# Designing a Minibinder Against a DUF695 Domain-Containing Protein

The target is a DUF695 domain-containing protein from Gammaproteobacteria, and the binder is a 90-residue minibinder.

Target sequence: MTQYFQVHQDKFKQLASVACSLKATLNTKFHRYWIDTAEQYPAEVAPLLKQLDQLLEDIDKEDMALLQEGTAECSLIVAEWSVFFAGEGSYMIYSYQPAAIAEFNADIHLEKNRNTTERIHFTKALADGWYIEYLNEP

Starting binder sequence: RRRRSGAFAYYYVIGPDDDDDPYVKIRFIGDKVSIIFNGDELFVFPSESVVYLTANDDTLTLRYKDEDEDAELTVTLRGDDVDVEVRDLR

Every structure and every binding outcome described here comes from computation, not from a laboratory measurement.

## Around the target's Thr28 and Phe30

The opening variant combines A7S and A55S. Note on this pair: predicted binding goes down, so the starting design remains the current lead. Ala7 sits in a loop near the binder's N-terminus and only grazes the target's Trp81. Ala55 sits on strand 5, where its backbone hydrogen-bonds to the target's Thr28 and pairs with the backbones of Lys29 and Phe30. The model offers no reliable placement for the variant, so its new contacts can't be read. One possible reason is that serine adds bulk and polarity at position 55, where the strand runs close to the target.

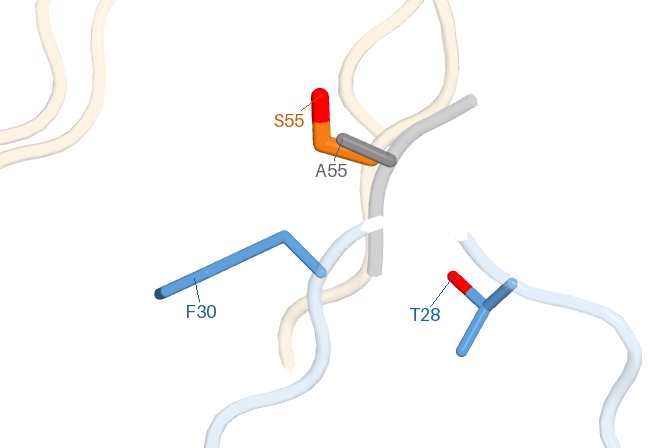
Close-up of A55S, with the old side chain in gray, the new one in orange and the target's Thr28 and Phe30 in blue. The close-ups each come from a single predicted structure, whose polar contacts are dashed; only those that persist from model to model count as bonds in the text.

The next variant carries F28Y and Y52E. Versus the current lead, it is predicted to bind worse, and it is set aside. Phe28, on strand 2, rests against the target's Phe30 and Arg32. Tyr52, on strand 5, makes slight contact with His31, Arg32, Trp34, Gln40 and Tyr41. Again, the variant has no dependable modeled position. A likely factor is the polar hydroxyl that tyrosine brings to position 28, where a plain ring had met Phe30, but Y52E changes at the same time and could matter as much.

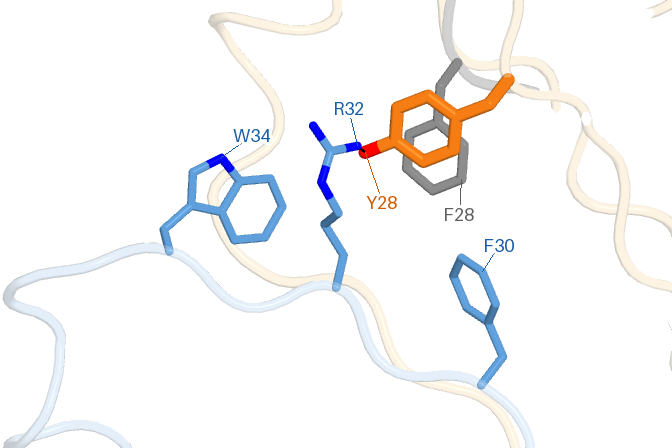
Close-up of F28Y, with the target's Phe30, Arg32 and Trp34.

## The binder's N-terminal loop

Here the changes are G6S and A7S, neighbors in the loop. According to the structural model, the pair leaves predicted binding about where it was, and the current lead stays. Gly6 has no lasting contact with the target, while Ser6 lightly touches Arg32 and Asp63. Ala7 only grazes Trp81, while Ser7 makes a hydrogen bond from its backbone to the target's Ser82. That bond doesn't use the serine side chain, which may be why the swap itself counts for little.

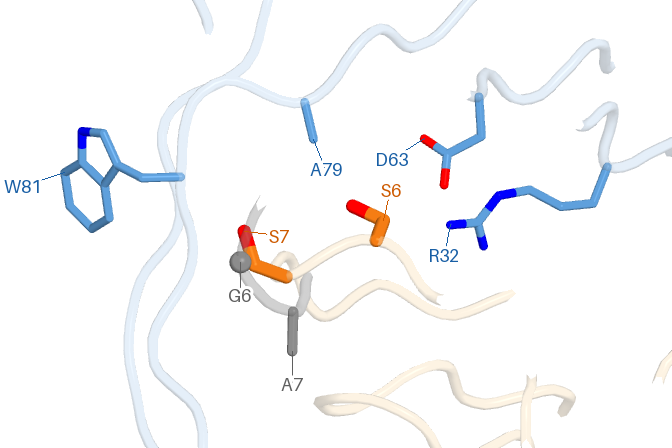
Close-up of G6S and A7S, with the target's Arg32, Asp63, Ala79 and Trp81.

The following variant joins F8D in the same loop to Y52L on strand 5. The predicted effect of the two on binding is neutral, and the current lead is kept. Phe8 lies against the target's Arg32 and Ala79; Asp8 forms a salt bridge with Arg32 instead. Leu52 keeps only a light touch on His31. The whole pose shifts, bringing the binder's Tyr12 against Lys29 and its Leu53 against Arg32 and Trp34. The new charge pair with Arg32 may offset the lost ring contact.

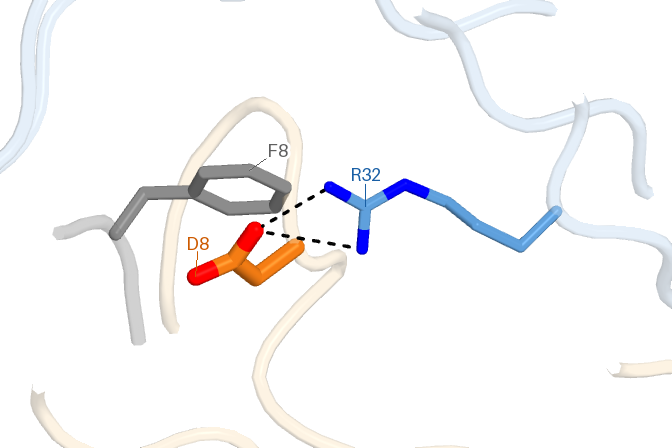
Close-up of F8D beside the target's Arg32, with the old binder laid onto the new pose.

## Lys29, Arg32 and the residues that face them

This variant makes Y12W on strand 1 and S47E in a loop. The modeled complex suggests that the pair, versus the current lead, tightens binding to the target, so it becomes the new current lead. Tyr12 rests against the target's Phe30; Trp12 covers both Phe30 and Lys29. Ser47 only grazes Trp34, whereas Glu47 lies against Trp34 and forms a salt bridge with Arg32. Both changes add contact, plausibly through a larger aromatic surface and an opposite charge, but nothing here separates their shares.

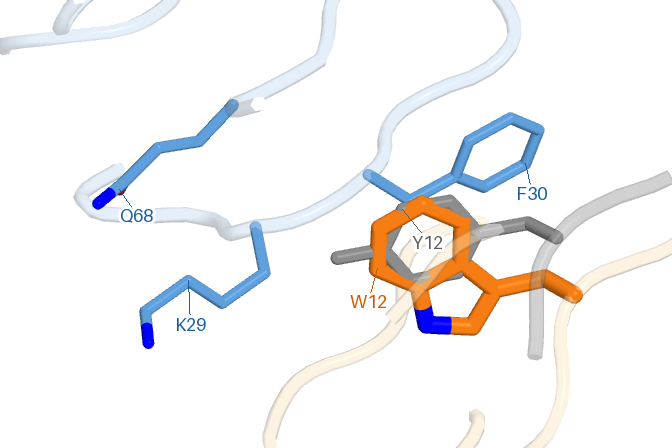
Close-up of Y12W, with the target's Lys29, Phe30 and Gln68.

Next come R2V near the N-terminus and D57G in the loop after strand 5. Note on this pair: predicted binding drops sharply, and the current lead stands. Arg2 has no lasting contact with the target. Asp57 forms a salt bridge with the target's Lys29, and glycine has no side chain with which to replace it. The loss of that charge pair probably contributes, although the model gives no trustworthy pose to confirm it and R2V isn't tested separately.

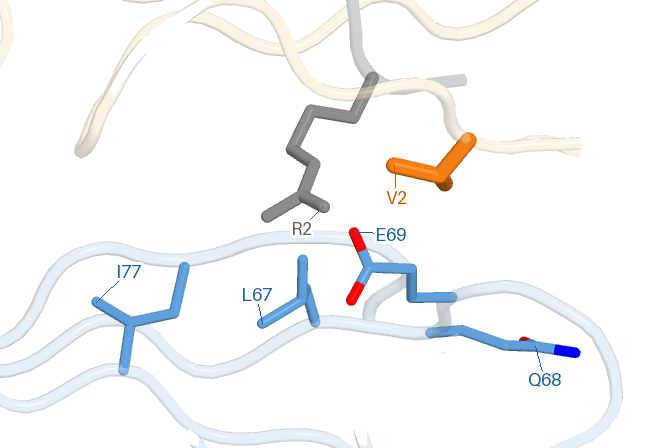
Close-up of R2V, with the target's Leu67, Gln68, Glu69 and Ile77.

## The loop beside the target's Ser82

The changes now are S5A and F8Y. Versus the current lead, this variant is predicted to bind worse, and it isn't carried forward. Ser5 barely reaches the target's Leu135. Phe8 rests against Ala79, and its backbone hydrogen-bonds to Ser82. The variant's own contacts can't be read reliably, and the old ones don't explain the result. Tyrosine differs from phenylalanine by one hydroxyl, yet the far more polar Asp8 came out neutral alongside Y52L, so polarity alone is not a sufficient answer.

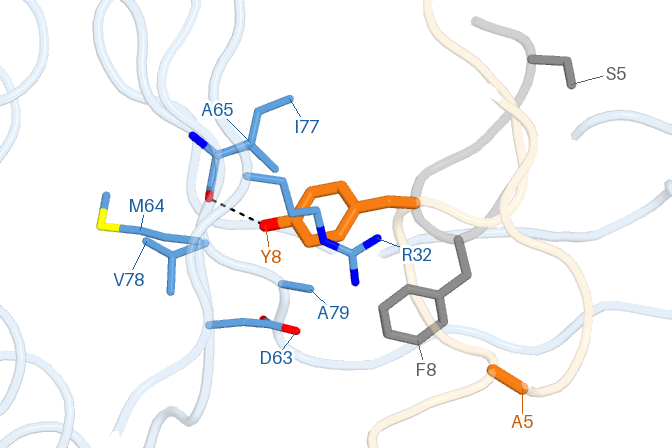
Close-up of S5A and F8Y, with the target's Arg32, Asp63, Met64, Ala65, Ile77, Val78 and Ala79.

G6S and A7S now return together, this time on the lead that carries Trp12 and Glu47. According to the structural model, they leave predicted binding essentially unaffected, and the current lead stays. Gly6 lightly touches the target's Phe84, Tyr91 and Leu135; Ser6 holds no lasting contact. Ala7 rests against Tyr91, while Ser7 trades that for a backbone hydrogen bond to Ser82. The polar contact may simply balance the one that is lost.

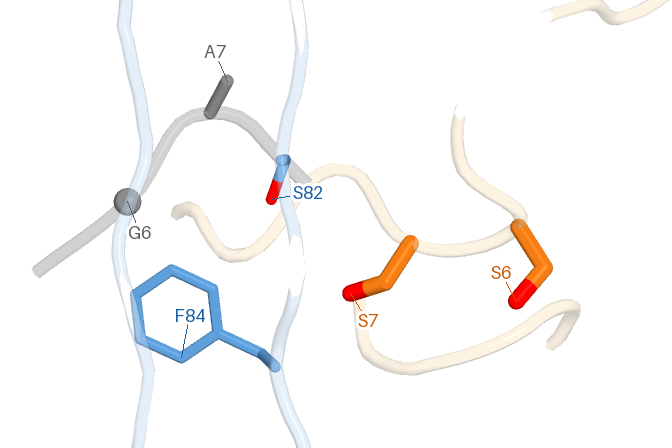
Close-up of G6S and A7S near the target's Ser82 and Phe84, with the old binder laid onto the new pose.

## The binder's strand 5

This variant changes two residues of strand 5, V51A and A55V. The predicted effect on binding is strongly negative, and the current lead is unchanged. Val51 rests against the target's Gln40, while Ala55 supplies the backbone hydrogen bonds to Thr28, Lys29 and Phe30. The model finds no reliable pose for the variant. Valine's extra bulk at position 55 may be hard to fit so near the target, though trimming Val51 could also play a part.

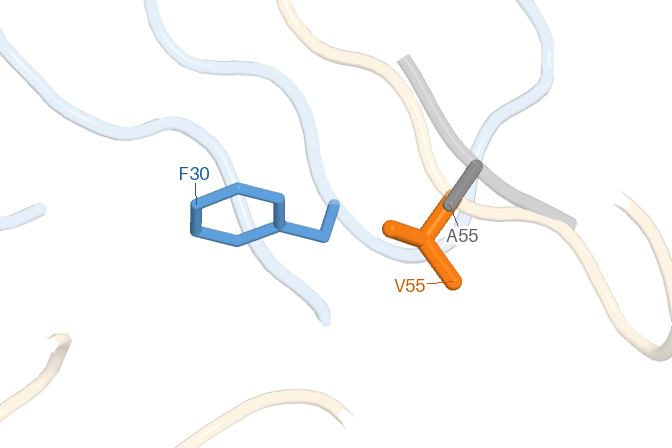
Close-up of A55V, with the target's Phe30.

The next pair is G6S in the N-terminal loop and L53A on strand 5. The modeled complex suggests that it tightens binding by a large margin versus the current lead, and it takes over as lead. Leu53 rests against the target's Phe30 and pairs backbone to backbone with Arg32. Ala53 keeps the pairing but gives up the Phe30 contact. Meanwhile the binder's Phe28 reaches Trp34, and its Tyr52 settles on His31. The smaller alanine may make room for these rings. G6S was neutral when paired with A7S on the same lead, so L53A looks like the likelier source, though it isn't isolated.

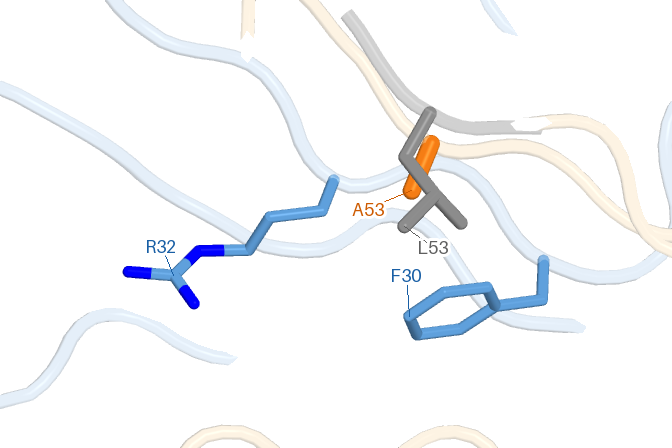
Close-up of L53A, with the target's Phe30 and Arg32.

A55Q and N56H come next, at the end of strand 5 and in the loop that follows. Note on this pair: predicted binding goes down, and the current lead is retained. Gln55 keeps all the backbone hydrogen bonds, but its side chain lies on the target's Lys29 where Ala55 had met Phe30. Asn56 uses its side chain to hydrogen-bond to the backbone of Lys29; His56 bonds instead to the backbones of Leu26 and Asn27 and rests against Thr28. The neighboring Asp57 loses its salt bridge with Lys29, and that lost charge pair is a reasonable suspect.

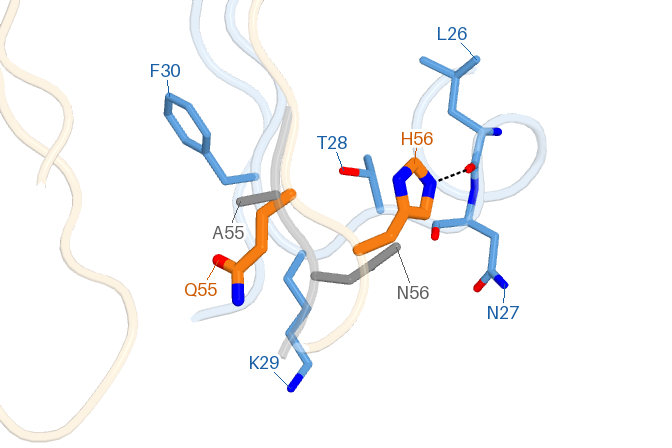
Close-up of A55Q and N56H, with the target's Leu26, Asn27, Thr28, Lys29 and Phe30.

## Along strands 1 and 2

This variant has A9V in the loop and Y10W at the start of strand 1. Versus the current lead, it is predicted to bind equally well, so the lead doesn't change. Ala9 touches the target's Phe84, and Val9 loses that contact. Tyr10 lies against Arg32 and Ile77; Trp10 keeps Ile77 and exchanges Arg32 for Ala65. Position 10 remains aromatic throughout, which may be why so little changes.

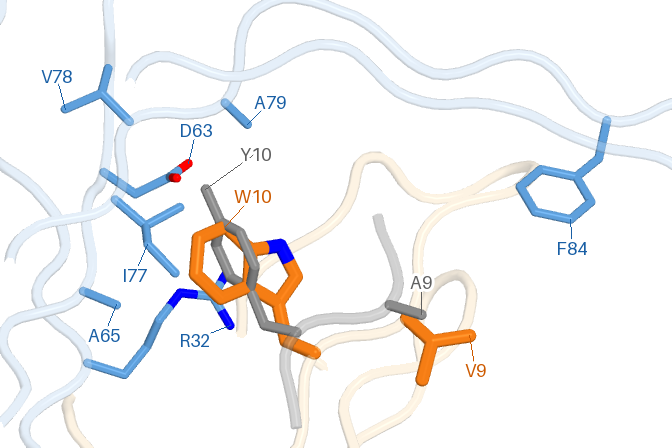
Close-up of A9V and Y10W, with the target's Arg32, Asp63, Ala65, Ile77, Val78, Ala79 and Phe84.

Now F8M in the loop is combined with I29G on strand 2. According to the structural model, predicted binding is again about the same, and the current lead holds. Phe8 rests against the target's Ile77 and Ile93, with a backbone hydrogen bond to Ser82; Met8 moves to Arg32 and Ala79. Ile29 touches Phe84, and Gly29 touches nothing for long. The binder's Arg4 also loses a backbone hydrogen bond to Glu62. These losses alone would suggest a penalty, so the contacts don't fully explain the result.

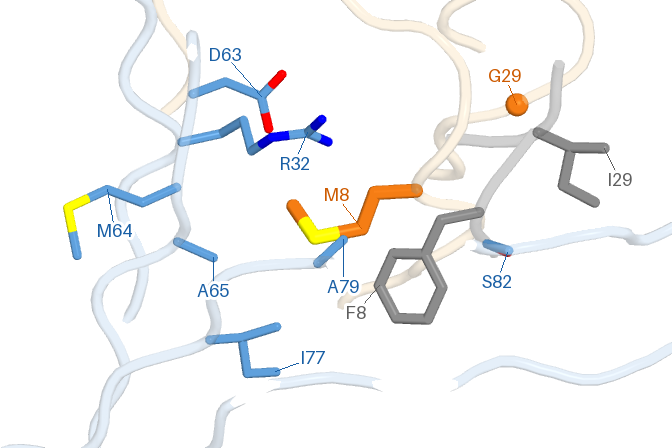
Close-up of F8M and I29G, with the target's Arg32, Asp63, Met64, Ala65, Ile77, Ala79 and Ser82.

The next variant changes W12R on strand 1 and R63T on strand 6. The predicted effect on binding is strongly negative, and the current lead stays. Trp12 covers the target's Lys29, Phe30 and Leu67, while Arg12 keeps no lasting contact. Arg63 hydrogen-bonds to Gln40, which Thr63 only grazes. The binder's Ile26 now meets Phe30 and its Tyr52 meets Gln40, but Arg4, Glu47 and Val51 lose contacts with Glu62, Trp34 and Thr37. Placing a positive charge near Lys29, where an aromatic ring had been, probably hurts, with R63T as a possible second cause.

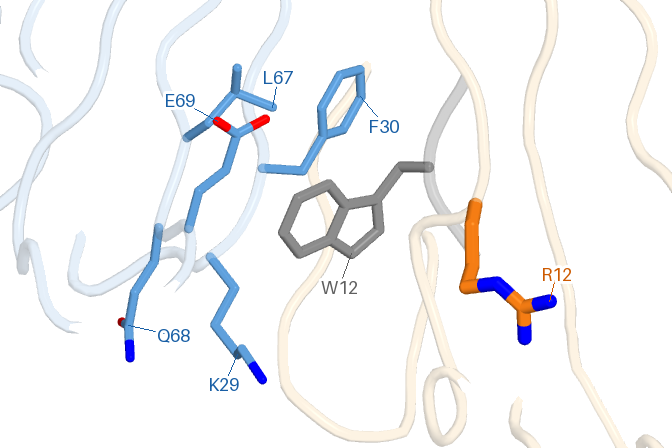
Close-up of W12R, with the target's Lys29, Phe30, Leu67, Gln68 and Glu69.

Y10Q on strand 1 and F28D on strand 2 are tried together. The modeled complex suggests that this pair greatly loosens binding versus the current lead, which is kept. Tyr10 had rested against the target's Arg32 and Ile77; Gln10 holds nothing steadily. Phe28 had covered Phe30, Arg32 and Trp34; Asp28 offers only a salt bridge with Arg32. Ile26 gains Phe30, but Trp12 drops Lys29 and Glu47 drops Trp34. One charge pair seems a poor substitute for two aromatic side chains.

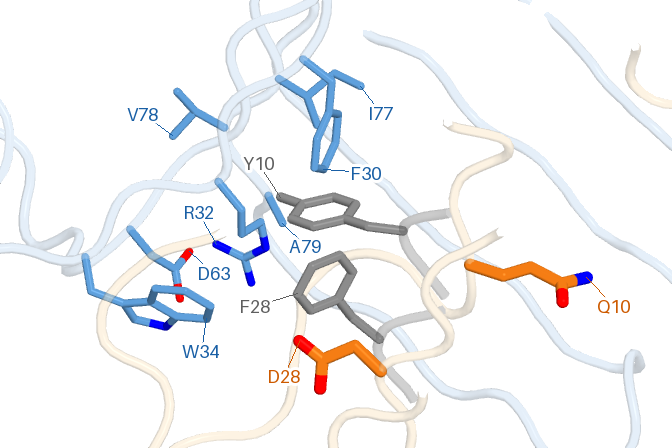
Close-up of Y10Q and F28D, with the target's Phe30, Arg32, Trp34, Asp63, Ile77, Val78 and Ala79.

## Strand 5 and the N-terminal loop, revisited

A55F and D57A alter strand 5 and the loop after it. Note on this pair: predicted binding falls a long way, and the current lead remains. Ala55 combines its backbone hydrogen bonds with a contact on the target's Phe30, and Asp57 holds its salt bridge with Lys29. The variant has no reliable pose to compare. Phenylalanine is much bulkier than alanine, which may not suit so close an approach, while Ala57 cannot form the salt bridge; the two effects can't be told apart.

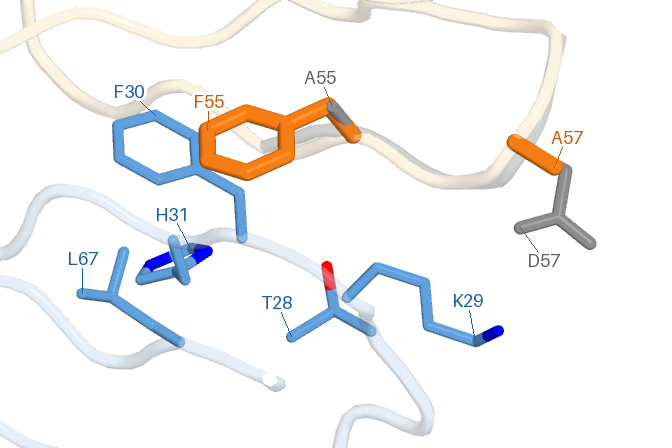
Close-up of A55F and D57A, with the variant laid onto the earlier design's pose and the target's Thr28, Lys29, Phe30, His31 and Leu67.

A7D and F8M put two changes side by side in the N-terminal loop. Versus the current lead, this variant is predicted to bind better, and it becomes the lead. Ala7 makes one backbone hydrogen bond to the target's Ser82. Asp7 keeps it, adds a backbone-to-backbone hydrogen bond and rests against the same serine. Met8 stays on Ile93 but trades Ile77 for Ala79 and gives up its own backbone bond to Ser82, while the binder's Tyr10 reaches Met64. F8M was neutral alongside I29G, which hints that A7D contributes, without proving it.

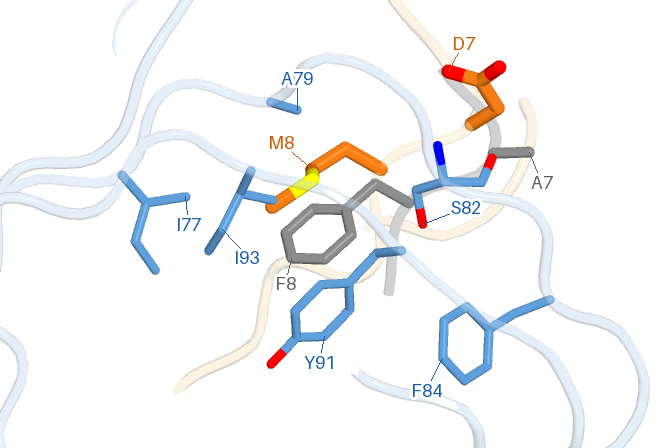
Close-up of A7D and F8M, with the target's Ile77, Ala79, Ser82, Phe84, Tyr91 and Ile93.

## The complete interface

That last variant is the overall best, and it is predicted to bind far better than the starting design. It differs by G6S, A7D, F8M, Y12W, S47E and L53A.

Final binder sequence: RRRRSSDMAYYWVIGPDDDDDPYVKIRFIGDKVSIIFNGDELFVFPEESVVYATANDDTLTLRYKDEDEDAELTVTLRGDDVDVEVRDLR

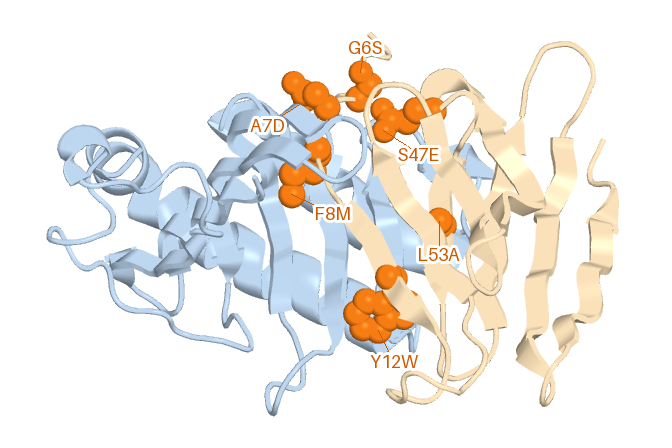
The whole final complex, with the target in pale blue, the binder in pale orange and the side chains that differ from the start as orange spheres.

## What this target wants from a binder

The predictions favor aromatic side chains at the center. Position 12 does best with tryptophan over the target's Lys29, Phe30 and Leu67. Position 10 accepts tyrosine or tryptophan, and position 28 favors phenylalanine against Phe30, Arg32 and Trp34. Polar or charged replacements at these places appear only in variants predicted to be worse, though always with a second change.

Strand 5 favors small residues where it runs along the target. Ala55 is the safest choice: serine, valine, glutamine and phenylalanine all accompany losses. Ala53 accompanies a large predicted gain and keeps its backbone pairing with Arg32.

Charge helps when it faces its opposite. Asp57 pairs with Lys29, and every variant that removes it or breaks that pairing is predicted to be worse. Glu47 beside Arg32 and Trp34 is also favored, though it arrived with Trp12. Arg63, bonded to Gln40, is worth keeping, on thinner evidence.

The N-terminal loop is more forgiving. Asp7 against Ser82 and Met8 against Ala79 and Ile93 are favored as a pair, while position 6 tolerates glycine or serine. What to avoid, then, is bulk at position 55, a positive charge at position 12, and trading the central aromatics for a single salt bridge.